Designing a minibinder against an Xcc1710-like protein

The target was an Xcc1710-like domain-containing protein from Burkholderiaceae, possibly a single domain of it.

Target sequence: MPDRAERTNPSRSSRSLSNLLSRRRHPLSIPSASGRESPKVKLHQDPSQALNTVTGYGPGYIEINKTRHNHSVIVAPEGEIQAWPVSAFDALEPAHFEALRALDPEVVIFGSGERLRFAHPRLTASLTSTRIGVDSMDTQAACRTYNILMSEGRRVVLVVLVDNGTPE

Starting binder, 84 residues: NPSPEEIERYRRKIQRFFRRHRELLERLMPPEAAGEAEYLAEQVFLTYAAQGMSIEEALHRAAEQLRQYEYPEELVRLFERELQ

Here is the predicted structure of the unmutated complex.
Amino acid sequence: MPDRAERTNPSRSSRSLSNLLSRRRHPLSIPSASGRESPKVKLHQDPSQALNTVTGYGPGYIEINKTRHNHSVIVAPEGEIQAWPVSAFDALEPAHFEALRALDPEVVIFGSGERLRFAHPRLTASLTSTRIGVDSMDTQAACRTYNILMSEGRRVVLVVLVDNGTPE
Amino acid sequence: NPSPEEIERYRRKIQRFFRRHRELLERLMPPEAAGEAEYLAEQVFLTYAAQGMSIEEALHRAAEQLRQYEYPEELVRLFERELQ
């Protein structure tokens, strides 16, 4: 008999998704360092590499580390900027989100473009069923949220849909 | 702007709505689609309310998103009526 029971409800925790990751509304509101952290650590480490930072965005592009990309991208705090092989919201497939598991994200921020558009839950189920939250945002909100979470040391992954609209 | 407590109260109302109508949902769609509808409604509501949208408008946006993704109109109309 298959062990369906083990997988029966993992994807149900929608209400505890990344919207609540860092607190109710304020996840987004950035509980960044209200200061009571008392990491016992010595903080004498050299500042290492600059983390990947969104430095701009606009119609048809997103700028990471001052470099313009005219296509959809996957951005993690460290590593190379990867192309995200989808250029239209209606072309999203579950595999586009499932591939993000390889980056071991704590949370995924999905920038849907100039207008906020919510990914269908079937698209993100492979992530949300294992408690990796996926938050849909317009590009401006997504970029700001990513930069904040990244600067807090979180394992955030940003995916931004850039519709090139290039005909052939 | 709705308060965090008000947003949480209506998030729970959304959860109760889907629980109350479980039998209808089982008749209208596969079980996984019912969970997807609930997840979507909550995600849409929370996202707009967190941006400062009124409770009423955020619930409206959730209902419209369900409609855009072609969930059964009977569900959407019940949602609109009960979560006004």

The site combined a target loop carrying Leu116, Phe118, Ala119 and His120, helical positions including Pro121, Arg122 and Thr128, and a strand bearing Val134 and Ser136. The binder faced it mainly with its second and third helices. All structures and binding effects here are model predictions, not experimental findings. Each round mutated the parent sequence, meaning the best binder so far; mutated residues always belong to the binder, and their contact partners to the target.

Round 1 combined L40I, E42W and Q43V in the second helix. Leu40 had rested on Pro121, Glu42 formed a salt bridge with Arg15, and Gln43 touched Phe118 and hydrogen-bonded to the Val134 backbone. With these in place, the target was predicted to be engaged far worse than by the parent sequence. No reliable pose emerged. Isoleucine and valine branch close to the backbone, which may have strained the helix.

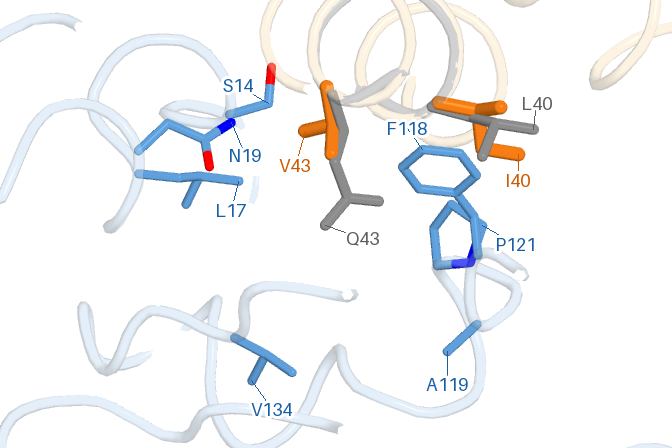
Q43V and L40I overlaid on the earlier pose near target Phe118, Pro121 and Val134, with old side chains gray, new ones orange and target residues blue. Dashes in these pictures mark polar contacts in a single prediction; the text follows the consensus of the predictions, so the two can differ.

Round 2 made R11F and Y69E. Arg11, in the first helix, had lain against Arg15, while Tyr69, in the third, packed on His120 and hydrogen-bonded to the Phe118 backbone. The variant's predicted hold was far looser. It could not be placed with confidence, plausibly because glutamate lacks tyrosine's ring and reach.

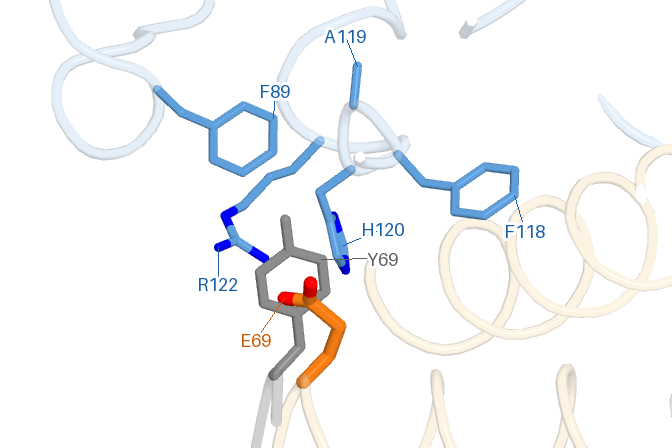
Y69E near target Phe118, Ala119 and His120.

Round 3 introduced E38K, L46H and T47L in the second helix. Glu38 had no lasting contact, Leu46 grazed Arg25, and Thr47 sat against Phe118. The computed effect on binding was strongly negative. The binder shifted, Leu47 reached both Leu116 and Phe118, and neither Lys38 nor His46 held a partner. These contacts did not explain the loss.

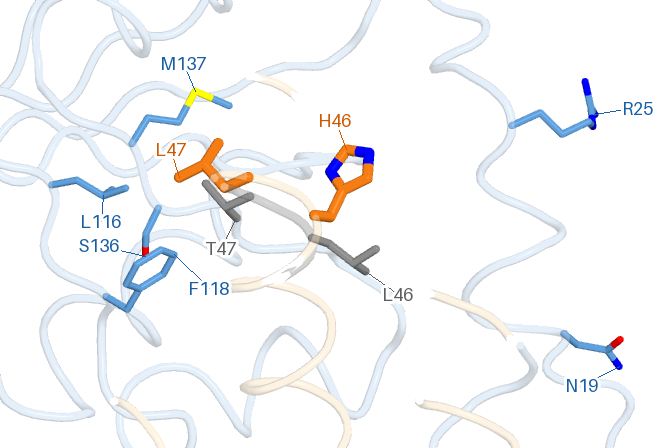
T47L and L46H near target Arg25, Leu116 and Phe118.

Round 4 paired E42R with Q43L, replacing the residues that bonded to Arg15 and the Val134 backbone. Predicted affinity went up, and this became the parent sequence. Both bonds disappeared: Arg42 had no steady partner, and Leu43 simply packed on Phe118. In the adjusted pose, binder Tyr69 gained a hydrogen bond to the His120 backbone. That bond, or a greasier neighbor for the target's phenylalanine, may have outweighed the losses.

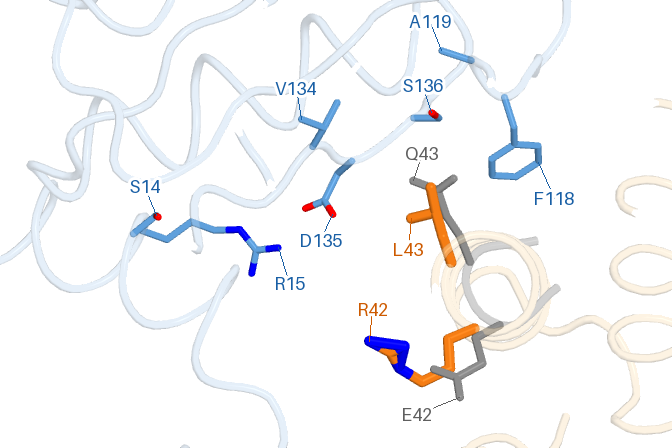
Q43L and E42R near target Arg15, Phe118 and Val134.

Round 5 tried E36L and Y71M. Glu36, in the second helix, had lain against Pro121 and Arg122, and Tyr71, in a loop, brushed His120 and Pro121. In the model, the pair seemed to strongly disfavor complex formation. No dependable pose remained. Leucine may have been a poor neighbor for the target's charged Arg122.

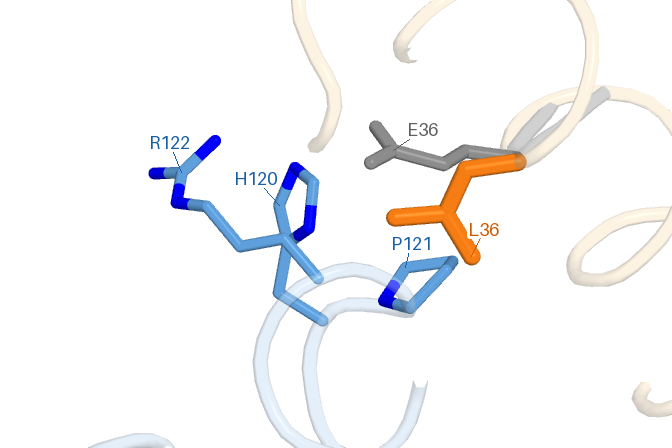
E36L overlaid on the earlier pose near target Pro121 and Arg122.

Round 6 brought L40Y and Q51H. Leu40 had covered Pro121, and Gln51, further along the same helix, only just reached Leu116. The mutations greatly weakened predicted binding. Without a trustworthy pose the cause was uncertain, though both put polar rings beside nonpolar target residues.

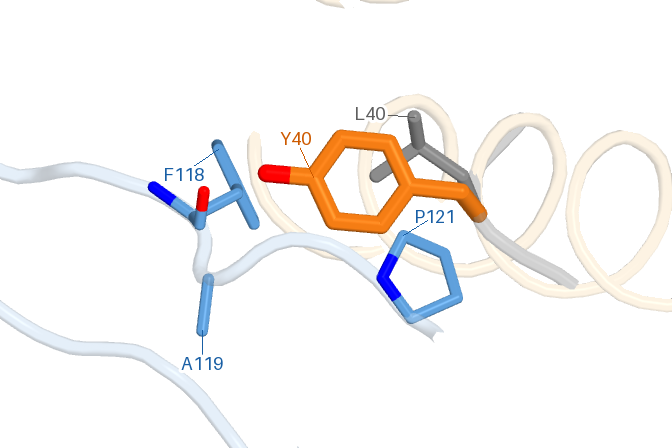
L40Y overlaid on the earlier pose near target Phe118, Ala119 and Pro121.

Round 7 combined A50R, Q51M and Y71F. Ala50, in the second helix, had no stable contact; Gln51 skimmed Leu116, and Tyr71 skimmed His120 and Pro121. The target was predicted to be engaged better, and all three were carried into the new parent sequence. The pose moved, Met51 settled onto Leu116, Phe71 grazed only His120, and Arg50 found no partner. Methionine's flexible, nonpolar chain probably suited the target's leucine, although it was never tested alone.

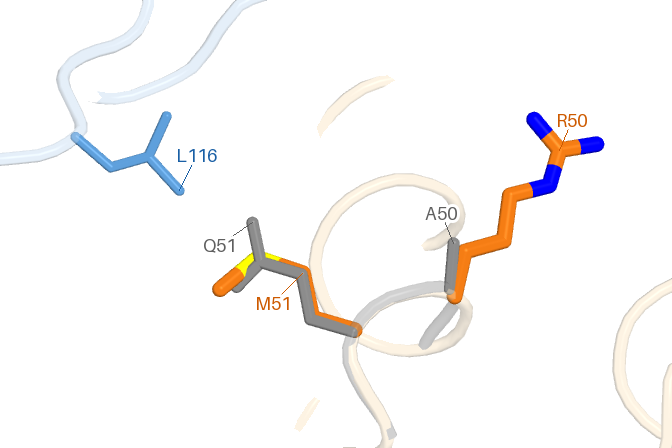
A50R and Q51M near target Leu116, with the old binder overlaid on the new pose.

Round 8 made A34P, E38D and Y69G. Ala34 and Glu38 had no regular partners, whereas Tyr69 packed on Ala119 and His120 and hydrogen-bonded to the backbones of Phe118 and His120. Against the parent sequence, the modelled hold was far looser. No convincing pose was found. Glycine removed the whole side chain behind those contacts, and both it and proline can destabilize helices.

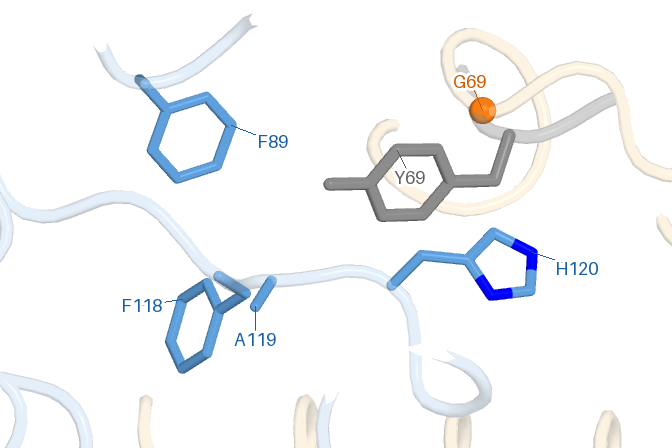
Y69G overlaid on the earlier pose near target Phe118, Ala119 and His120.

Round 9 changed the first helix with F18T and R22V, where neither old residue touched the target consistently. The predicted effect on binding was strongly negative. The new residues made no steady contacts either, yet the binder adopted a different pose. Two β-branched replacements may have disturbed its own helix packing.

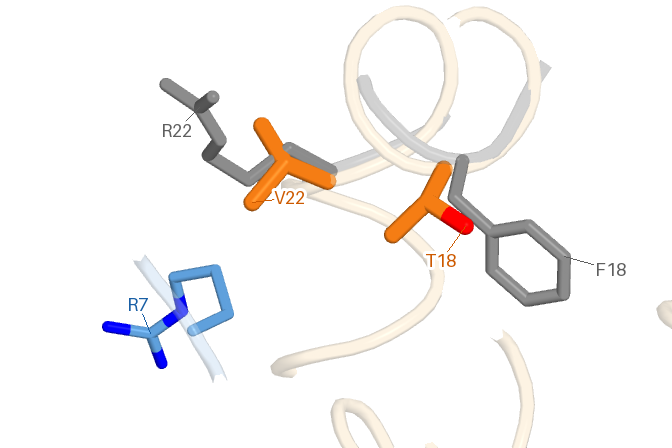
R22V and F18T near target Arg7, with the old binder overlaid on the new pose.

Round 10 tested F18Y and E32V, the latter in the second helix, again replacing residues without lasting target contact. Computed affinity held about steady, and the parent sequence was kept. The pose shifted, but neither gained a partner. Keeping a ring at binder position 18 may have preserved packing that threonine could not.

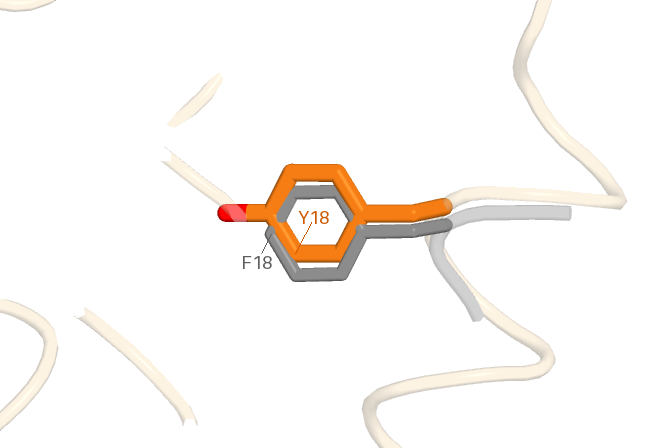
F18Y, with no target residue close enough to draw.

Round 11 introduced L43Q and F45Q. Leu43 had leaned on Phe118, while nearby Phe45 had no steady target contact. The pair was predicted to disfavor complex formation. In a shifted pose, Gln43 touched Phe118 and recovered its hydrogen bond to the Val134 backbone, and Gln45 stayed uninvolved. The bond evidently did not compensate for trading away two nonpolar side chains, one of which may have supported the binder's fold.

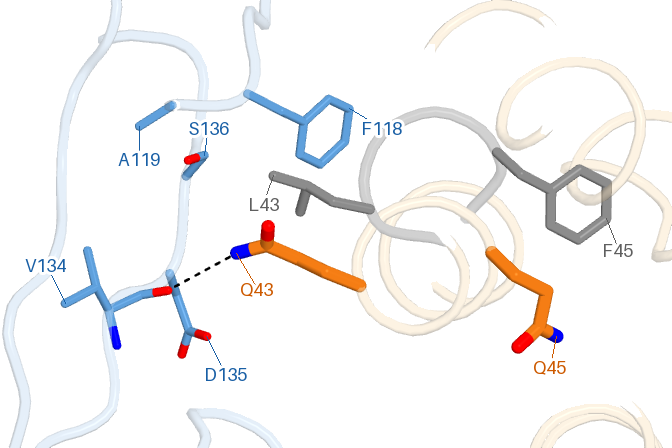
L43Q and F45Q near target Phe118 and Val134.

Round 12 paired P31M with L40V in the second helix. Pro31 had no stable partner, and Leu40 rested on Pro121. The mutations sharply weakened modelled binding. The pose became unreliable. Valine may have been too short for the target's proline, or losing Pro31 may have altered the start of the helix.

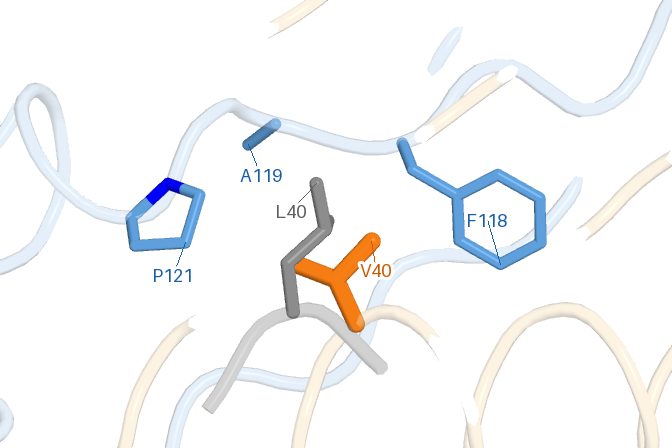
L40V near target Phe118, Ala119 and Pro121.

Round 13 made Y39R, L43Y and Y48F along the second helix. Tyr39 had packed on Pro121 and Thr128, Leu43 on Phe118, and Tyr48 on Leu116 and Phe118. The target was predicted to be engaged far worse. As the binder moved, Arg39 merely brushed Thr128, Tyr43 left Phe118 for Asp135, and Phe48 kept both partners. Lost packing at binder positions 39 and 43 was the likeliest cause.

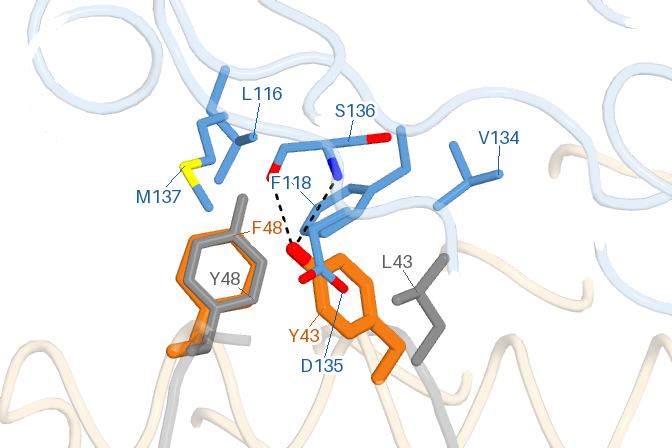
L43Y and Y48F near target Leu116, Phe118 and Asp135.

Round 14 combined E36D, E38M and Y69F. Glu36 had touched Pro121, Glu38 had no steady partner, and Tyr69 supplied packing and backbone hydrogen bonds to the target loop. The variant's predicted hold was looser. In a shifted pose, Asp36 kept Pro121 and added a salt bridge to Arg122, while Met38 remained free. Phe69 lay against Ala119, His120 and Pro121 but lost the hydrogen bonds, suggesting that tyrosine's hydroxyl mattered more than the new charge pair.

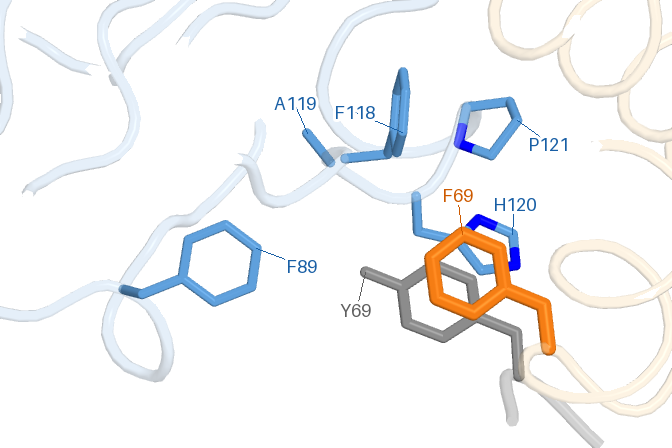
Y69F near target Phe118, Ala119, His120 and Pro121.

Round 15 tried R42Q, L43Q and T47K. Arg42 had no lasting contact, while Leu43 and Thr47 both packed on Phe118. The computed effect on binding was roughly neutral, so the parent sequence stayed. The pose shifted, Gln42 found no partner, and Gln43 only grazed Phe118. Lys47 lay along Leu116 and Phe118, formed a salt bridge with Asp135 and hydrogen-bonded to the Ser136 backbone. Its long chain and charged tip may have offset the loss of leucine.

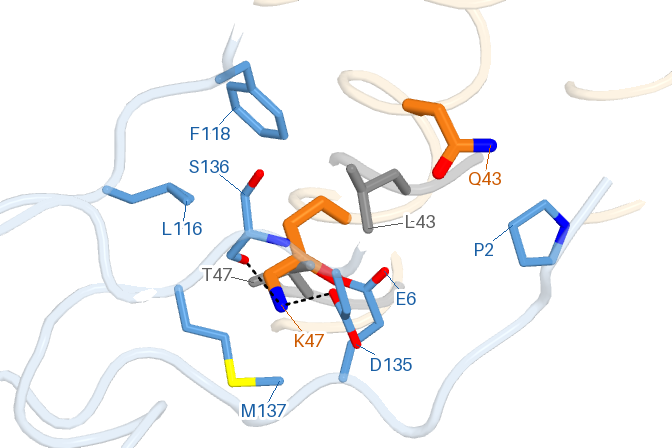
T47K and L43Q near target Leu116, Phe118, Asp135 and Ser136.

Round 16 made H21N in the first helix, R61A in the third and Q84I at the C-terminus, all at positions without steady target contact. Predicted affinity held about level, and the mutations were not kept. Despite a shift in pose, none gained a partner, consistent with positions outside the interface.

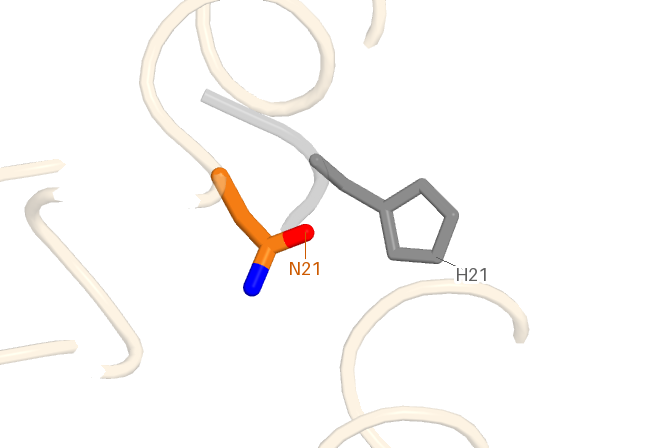
H21N, with no target residue near enough to draw.

Round 17 introduced G35W, L40F and R42F in the second helix. Of the old residues, only Leu40 had a steady partner, Pro121. The trio seemed to leave predicted complex formation about unchanged and was not adopted. With the pose adjusted, Phe40 spanned Phe118 and Pro121, binder Phe71 gained packing on Pro121, and Trp35 and Phe42 made no stable contact. Position 40 apparently had room for a nonpolar ring, but the extra contacts brought no clear gain.

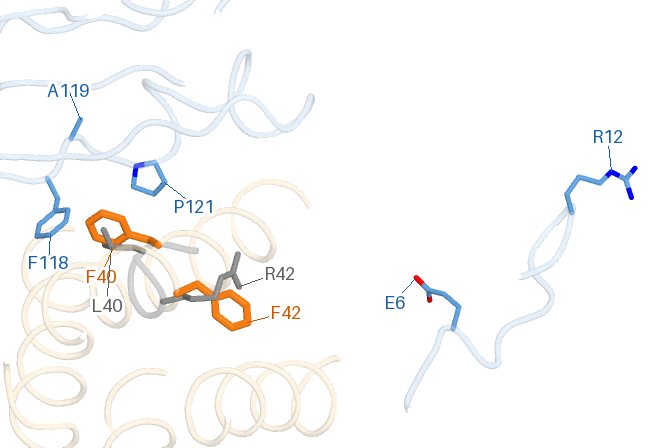
L40F and R42F near target Phe118, Ala119 and Pro121.

The best design was the round 7 sequence, carrying E42R, Q43L, A50R, Q51M and Y71F. It was predicted to bind far better than the starting binder, with a confidently modelled interface.

Final sequence: NPSPEEIERYRRKIQRFFRRHRELLERLMPPEAAGEAEYLARLVFLTYARMGMSIEEALHRAAEQLRQYEFPEELVRLFERELQ

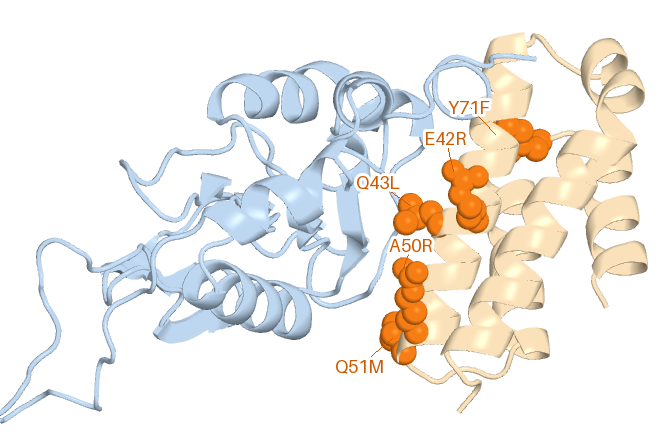
The final complex, with the target pale blue, the binder pale orange and side chains that differ from the start shown as orange spheres.

The predictions favored a largely nonpolar surface centered on the target's Phe118, surrounded by binder Leu43, Val44, Thr47, Tyr48 and Gln65. Binder Tyr48 and Met51 covered the target's Leu116, and binder Glu36, Tyr39 and Leu40 covered its Pro121, with Tyr39 also reaching its Thr128. The favored polar anchor was binder Tyr69, hydrogen-bonded to the target backbone at Phe118 and His120; every variant replacing it fared worse.

Because mutations always came in groups, preferences at single positions remained inferences. In the binder, the predictions favored leucine or phenylalanine at 40, an aromatic ring at 39, a flexible nonpolar chain at 51, an acidic residue at 36, and leucine at 43, though glutamine there was tolerated alongside Lys47. They argued against isoleucine, valine or tyrosine at 40, valine or tyrosine at 43, removing Phe18 or Phe45 in favor of small or polar residues, and giving up packing or the Tyr69 hydrogen bonds for a new polar contact elsewhere.